# Side-chain changes in a minibinder against an IS110 family transposase

The target is an IS110 family transposase from Oxalobacteraceae, possibly a single domain of it.

Target sequence: SEEDKMQVWYLGIDVAKAKVDCALRQPDGKHKHKVFDNNRSGFEELHQWLLEREVTELHVCMEATGVYWENIAEYLANQGYVV

Starting binder sequence: QNLDEFLSPEFFEELEKVVRELAGEENIEVEEDSNGGTIVRVKNYLSREQLEKLLERFPYLKEMLEKSSVQIIIRKNYTLLISKEGRFILRRKR

This is the structural model for those sequences.
Amino acid sequence: SEEDKMQVWYLGIDVAKAKVDCALRQPDGKHKHKVFDNNRSGFEELHQWLLEREVTELHVCMEATGVYWENIAEYLANQGYVV
Amino acid sequence: QNLDEFLSPEFFEELEKVVRELAGEENIEVEEDSNGGTIVRVKNYLSREQLEKLLERFPYLKEMLEKSSVQIIIRKNYTLLISKEGRFILRRKR
């Protein structure tokens, strides 16, 4: 049967021109932090970081400051295959 | 306990319907992704008025956007990107 523990992960992203600072909240409430480059290579590293933790359902939050959020937001939206 | 009750398949279907009504079909782009799913986007951002009307229909989304201006919701069968600037992308998986 389906387990009933909270399984949704939360990812807060502080976006800057060159870097994205990611705070991942695990279902148990613990946090992990990591910084990635704000480019395709960094986004791919972030994706692997999530896969290593078996993240499947995710809620991502960030602020639309300037234009630097657009690439990572579109990358993550296109990666909605983490299921 | 099930936080996903607001994010049911019916929620995403109604959301798409309302966005199409508000933006107009000429401003909606639909394509298939490489996995056979469907991507629905607003070509131009939703206007401020359109977004306000959308959020009146979906108070949960309004609350989320008040907390952070860009929200990406990734679930088993759906991925949604929505922002205060009016960006809207909804991907439905096969």

All structures and binding outcomes described here are computer predictions, not measurements.

1. The starting binder, the first baseline, receives Gln71→Lys and Lys93→Gln. Gln71, in the binder's third strand, hydrogen-bonds to target His59, while Lys93, in a loop, grazes target Val82. Predicted binding is greatly reduced. Lys71 keeps the hydrogen bond and lies against target His59 and Cys61, and Gln93 remains peripheral. The contacts do not explain the loss, though a positive charge may suit this site poorly.

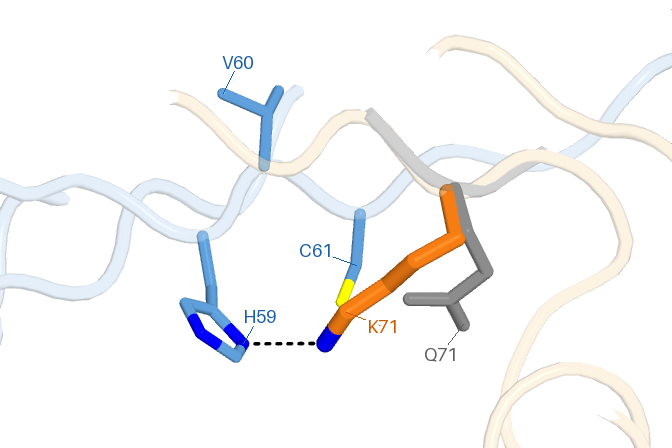
Gln71→Lys beside target His59 and Cys61, with the old side chain in gray, the new one in orange and target residues in blue. These views use one predicted model apiece and draw its polar contacts as dashes; some don't hold up in repeat predictions, and the text doesn't count them.

2. This mutant combines the loop changes Asp4→Ile and Ser69→Thr. Binder Asp4 brushes target Val8, and Ser69 hydrogen-bonds to target Met62, Glu63 and Ala64. The mutant badly underperforms in silico. Ile4 rests against Val8, but Thr69 retains only the backbone bond to Met62. Threonine's extra methyl group may disturb the loop's fit.

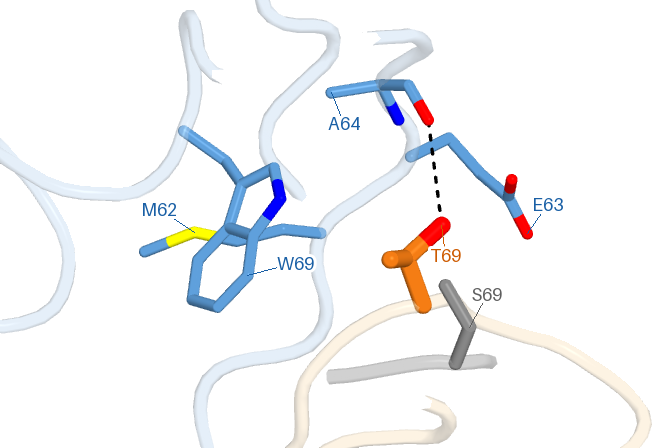
Ser69→Thr with target Met62, Glu63 and Ala64.

3. Asp4→Tyr is paired with Lys67→Arg, in the binder's third helix. The old residues make only glancing contact with target Val8 and Glu63, respectively. Predicted binding is essentially unchanged. Tyr4 leans on Val8 and hydrogen-bonds to the backbone of the target's own Asp4, while Arg67 stays marginal. Extra contacts at this edge seem to be worth little.

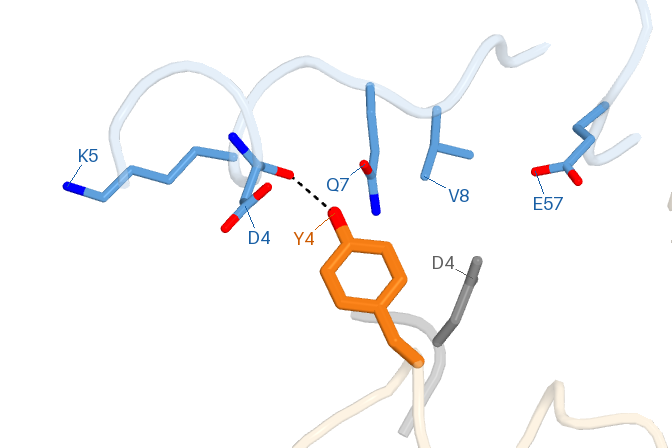
Binder Asp4→Tyr near target Asp4, Val8 and Glu57.

4. The changes are Arg75→Leu and Lys93→Ala. Arg75, just beyond the binder's third strand, lies against target Val8 and Glu57, and Lys93 skims target Val82. The mutant is expected to bind about as well as the baseline. Leu75 still meets Glu57, whereas Ala93 makes no lasting contact, suggesting that neither positive charge is essential.

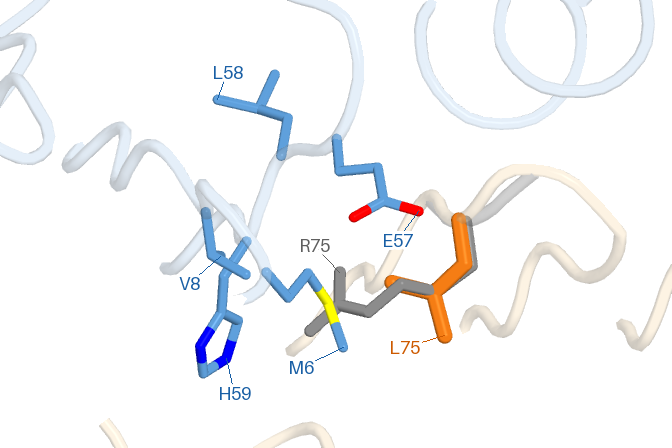
Arg75→Leu with target Val8 and Glu57.

5. Lys76→Leu accompanies Arg91→Tyr. Binder Lys76, in a loop, just reaches target Glu57, and Arg91, in the fifth strand, skirts target Ala77 through Tyr81. Predicted binding is weaker. Yet the backbone of Leu76 hydrogen-bonds to Glu57, and Tyr91 settles against target Gly80 and Tyr81, bonding to the latter's backbone. These added contacts leave the decline unexplained.

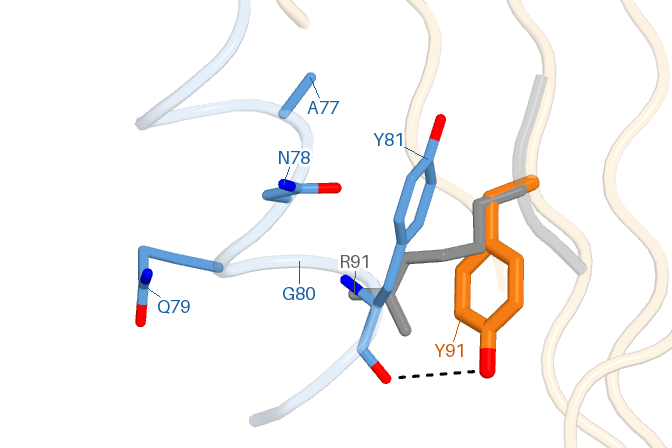
Arg91→Tyr alongside target Ala77 through Tyr81.

6. Next come Val70→Phe and Arg75→Asn. In the binder's third strand, Val70 pairs its backbone with target Met62 and nestles among Met62, Ala64 and Trp69; Arg75 contacts target Val8 and Glu57. This mutant is expected to be a far weaker binder. It has no reliably predicted position on the target, so new contacts cannot be assigned. Phenylalanine may be too large for valine's space, although Asn75 could contribute.

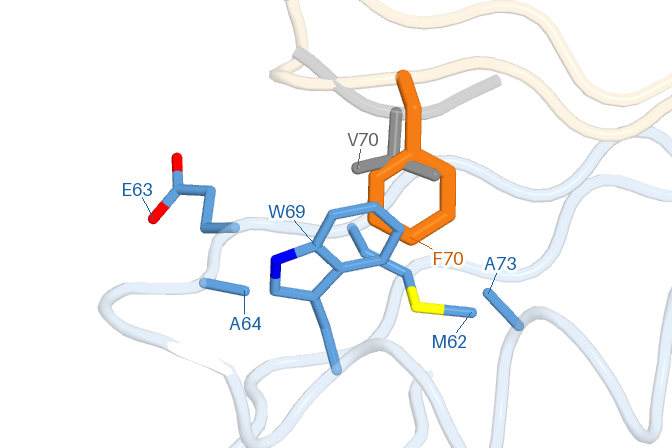
Val70→Phe with target Met62, Ala64 and Trp69.

7. Gln71→Phe and Ile72→Val alter neighbors in the third strand. Gln71 hydrogen-bonds to target His59, while Ile72 pairs with the backbone of target Val60 and sits among Val60, Ala73 and Leu76. Predicted binding falls sharply, and the binder's placement is too uncertain to interpret. Phenylalanine cannot supply glutamine's side-chain hydrogen bond, and valine fills less space than isoleucine; either could matter.

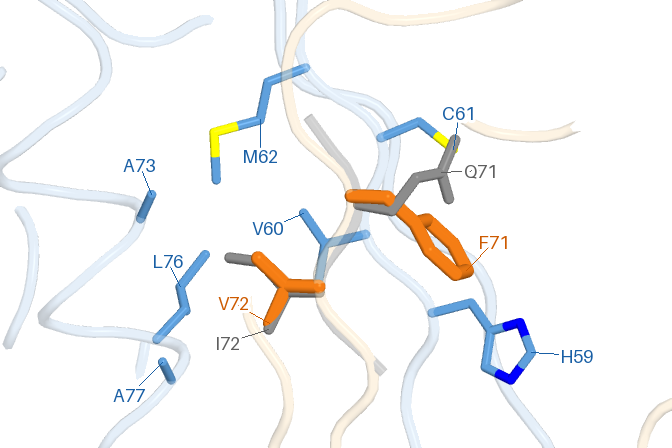
Gln71→Phe and Ile72→Val with target His59, Val60, Ala73 and Leu76.

8. This mutant carries Ser69→Asn and Arg91→His. Ser69 bonds to the target's Met62–Ala64 stretch, whereas Arg91 lies at the fringe, by target Ala77–Tyr81. The mutant is predicted to bind more weakly. Asn69 keeps only the bond to Ala64, His91 has no stable contact, and binder Ser68 and Val70 lose touch with target Cys61 and Ala64, respectively. The longer asparagine plausibly unsettles the loop.

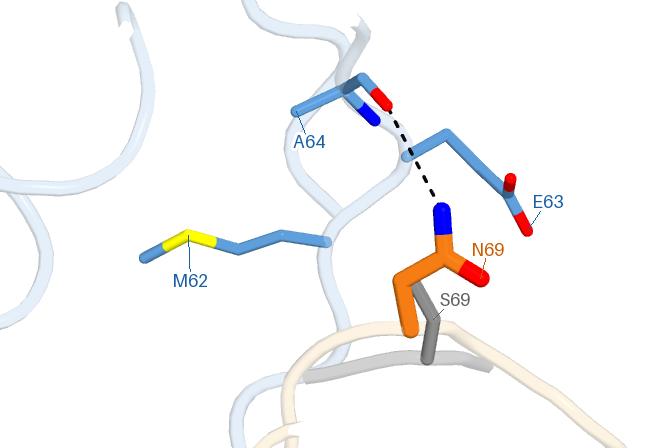
Ser69→Asn beside target Met62, Glu63 and Ala64.

9. The pair here is Lys67→Glu and Asn77→His. Binder Lys67 is in faint contact with target Glu63, and Asn77, in a loop, has no consistent partner. The mutant outperforms the baseline in silico and replaces it, so both changes are carried forward. Glu67 still only brushes Glu63, and His77 stays clear of the target. Direct contacts do not account for the gain, which might arise within the binder itself.

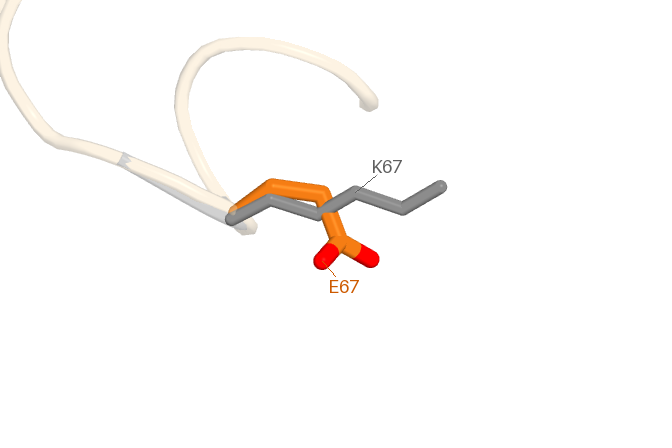
Lys67→Glu, with no target residue near enough to be drawn.

10. Ser68→Glu and Ser69→Gly change adjacent loop residues. Ser68 rests on target Cys61, and Ser69 now hydrogen-bonds to target Glu63 and Ala64. Predicted binding holds level, and the baseline stays. Glu68 contacts target Cys61 and Met62 and bonds to the backbone of Glu63, despite their like charges, while Gly69 pairs with the Met62 backbone. These contacts may compensate for the lost serine bonds.

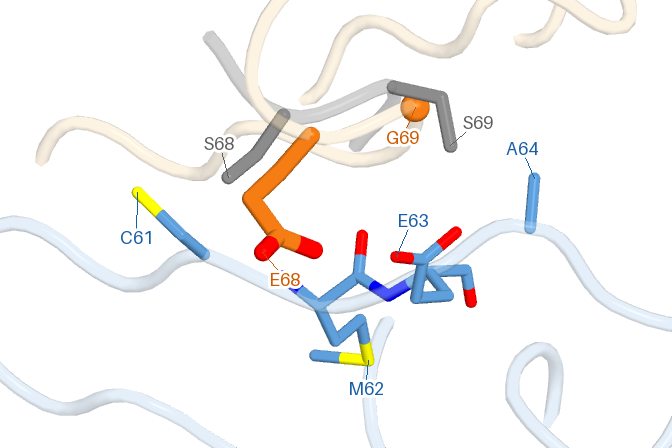
Ser68→Glu and Ser69→Gly with target Cys61 through Ala64.

11. Gln71→Phe and Ile72→Val are applied to the updated baseline, where Gln71 still bonds to target His59 and Ile72 contacts target Val60, Ala73 and Leu76. Predicted binding is much weaker. Phe71 lies against target His59 and Cys61 without a hydrogen bond. Val72 keeps its hold on Val60 but no longer reaches the helix residues Ala73 and Leu76. Both losses are plausible causes, and this pairing cannot separate them.

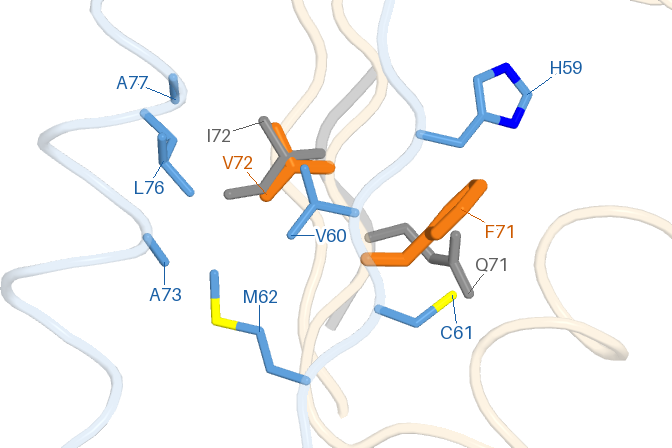
Gln71→Phe and Ile72→Val with target His59 through Met62, Ala73 and Leu76.

12. Tyr45→Gly is combined with Gln71→His. Tyr45, in a binder loop, grazes target Glu70, and Gln71 hydrogen-bonds to target His59. Predicted binding is improved, and the mutant becomes the baseline with both changes. His71 preserves the hydrogen bond, Gly45 has no steady contact, and binder Arg87 gains a salt bridge to Glu70. Removing tyrosine may make room for that bridge, or histidine may fit better; neither change is tested alone.

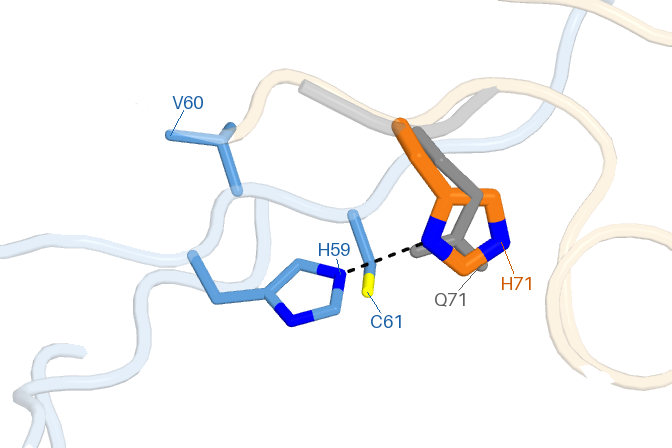
Gln71→His with target His59, Val60 and Cys61.

13. The changes are Asp4→Val and Ile74→Asn. Binder Asp4 now sits near the like-charged target Glu57. Ile74, in the third strand, pairs with the backbone of target Leu58 and contacts Leu58 and Tyr81. The mutant is predicted to bind far more weakly. Val4 brushes target Tyr10, while Asn74 keeps the old contacts and adds a bond to the target Thr56 backbone. Binder Arg75 loses its bond to Leu58. Placing a polar amide in hydrophobic surroundings probably costs more than the new bond returns.

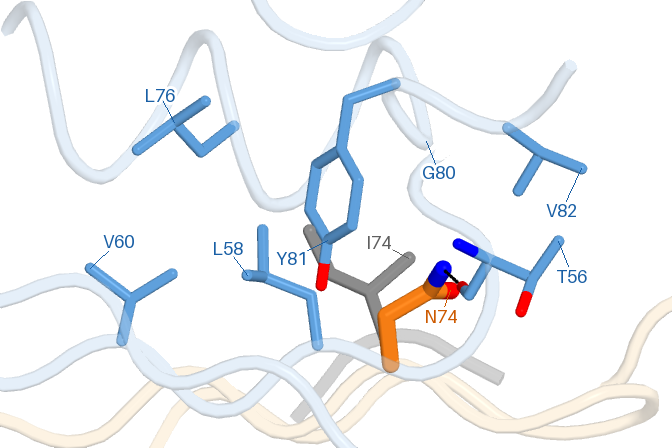
Ile74→Asn among target Thr56, Leu58 and Tyr81.

14. Gln1→Ile is made together with Glu67→His. The binder's terminal Gln1 just reaches target Lys5, and Glu67 is similarly marginal to target Glu63. In silico, the mutant roughly matches the baseline. Ile1 has no persistent contact and His67 remains peripheral, suggesting that position 67 does not require a negative charge.

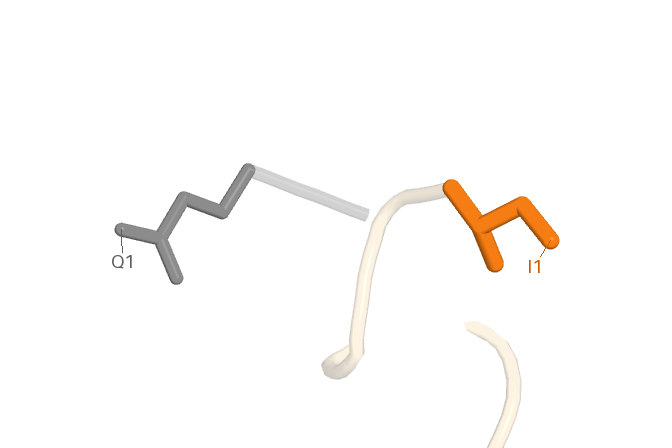
Gln1→Ile, with the old binder overlaid on the new pose and no target residue close enough to draw.

15. Ser68→Phe and Ile72→Phe introduce aromatic rings. Ser68 contacts target Cys61, and Ile72 fits among target Val60, Ala73 and Leu76. Predicted binding is strongly reduced. Phe68 still meets Cys61, but Phe72 trades Ala73 for target Ala77. Binder Thr79 loses Ala77, and Arg87 loses target Trp69 and Glu70. The ring at 72 may push the binder off the target helix, which together with the valine mutants suggests a narrow size preference.

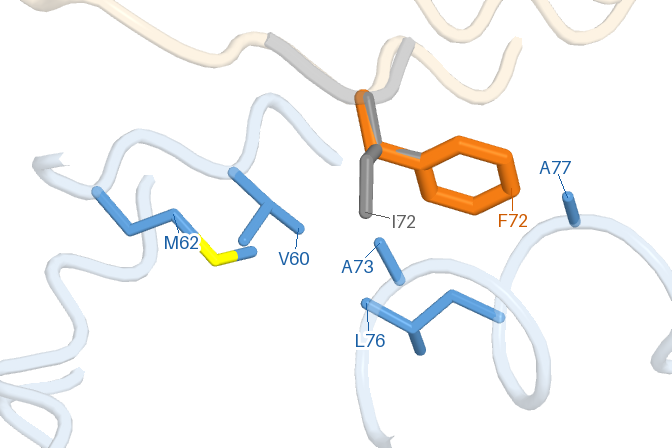
Ile72→Phe with target Val60, Ala73, Leu76 and Ala77.

16. This mutant has Val70→Ala and Ile89→Leu. Val70 contacts target Met62, Ala64 and Trp69, while Ile89, in the fifth strand, skims target Glu74, Ala77 and Asn78. Predicted binding shows no clear change, so neither is kept. Ala70 gives up Ala64 but retains the backbone pairing and its other contacts, and Leu89 rests on Ala77. Position 70 seems to accept shrinking more readily than enlargement, though Leu89 may offset a loss.

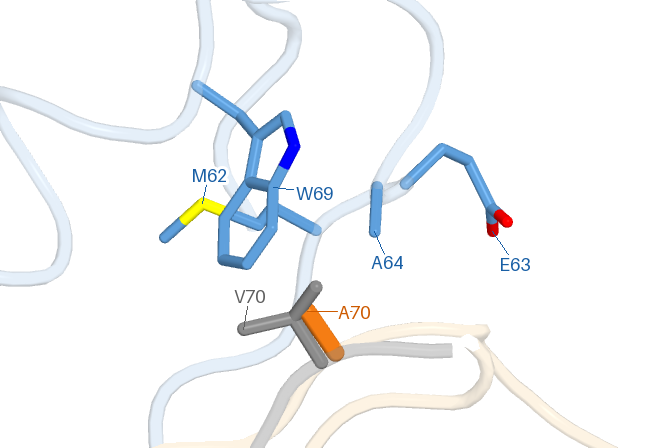
Val70→Ala with target Met62, Ala64 and Trp69.

17. Ser69→Ala is paired with His71→Lys. Ser69 hydrogen-bonds to target Glu63 and Ala64, and His71 to target His59. The result is expected to be a much weaker binder. Ala69 pairs with the target Met62 backbone but merely touches Glu63 and Ala64, and Lys71 lies along target His59 and Cys61 without a hydrogen bond. Lysine at 71 also accompanies the large drop in mutant 1, making it a suspect, although the lost serine bonds may contribute.

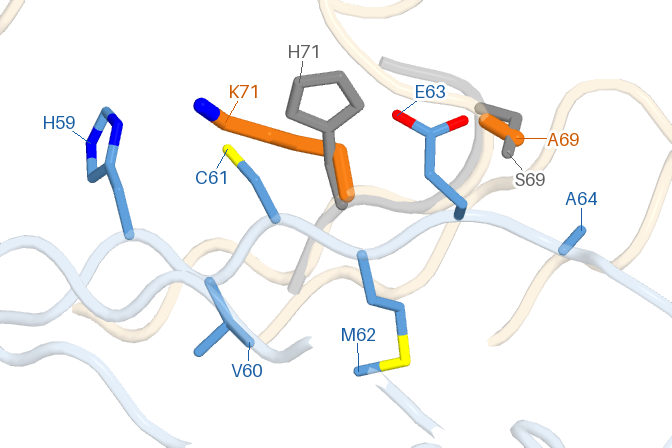
Ser69→Ala and His71→Lys along target His59 through Ala64.

18. Arg41→Asn joins Ser69→Tyr. Arg41, in the binder's second strand, forms a salt bridge with target Glu74, and Ser69 bonds to target Glu63 and Ala64. The mutant underperforms the baseline in silico. Asn41 has no lasting contact, and Tyr69 exchanges serine's bonds for backbone pairing with target Met62 and contact with target Trp69. Binder Arg87 also loses its bridge to target Glu70. The combined loss of polar contacts is a likely cause.

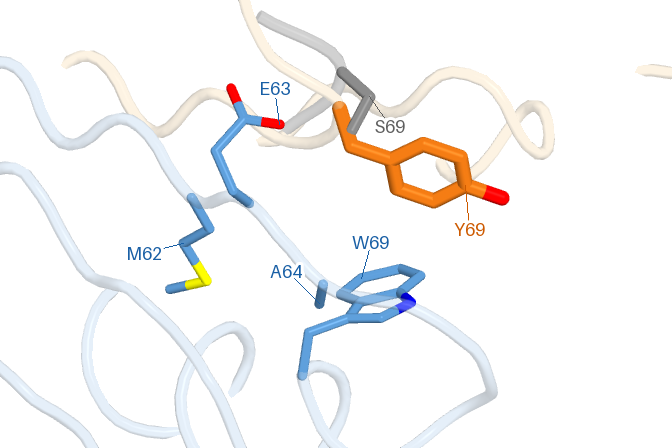
Ser69→Tyr with target Met62, Glu63, Ala64 and Trp69.

The best design overall is mutant 12, which carries Tyr45→Gly, Lys67→Glu, Gln71→His and Asn77→His. Its predicted binding is far stronger than that of the starting binder, and its interface is modelled with confidence.

Final binder sequence: QNLDEFLSPEFFEELEKVVRELAGEENIEVEEDSNGGTIVRVKNGLSREQLEKLLERFPYLKEMLEESSVHIIIRKHYTLLISKEGRFILRRKR

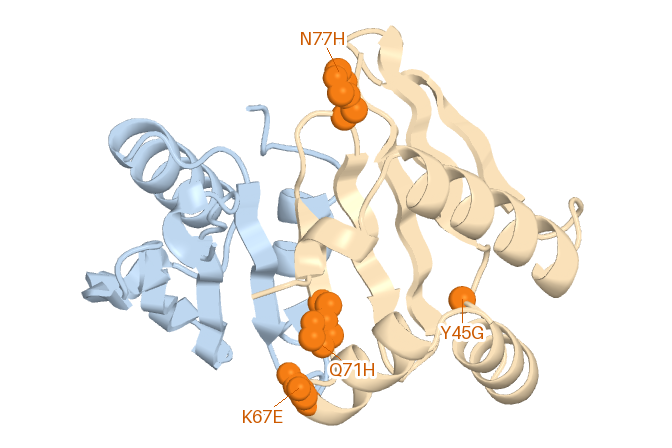
The final complex, with the target in pale blue, the binder in pale orange and side chains that differ from the start as orange spheres.

The predictions favor a binder whose third strand pairs with the target's exposed strand, through binder residues 70, 72 and 74 and target Met62, Val60 and Leu58. Those binder positions suit aliphatic side chains: valine or alanine at 70, and isoleucine at 72 and 74. Position 71 does best with histidine or glutamine, hydrogen-bonded to target His59. Position 69 suits serine, bonded to target Glu63 and Ala64, although glycine is tolerated alongside binder Glu68. Against the target helix, binder Thr79 and Leu81 cover Ala77, with Leu81 also meeting Ala73. Binder Arg41 and Arg87 supply positive charge opposite target Glu74, and Arg87 also reaches Glu70.

Because every mutant carries paired changes, the cautions are inferences. The predictions disfavor phenylalanine at binder positions 70 to 72, lysine at 71, valine at 72, asparagine at 74 and residues larger than serine at 69. Extra contacts at the margins, such as positions 4 and 91, bring no predicted benefit in these mutants.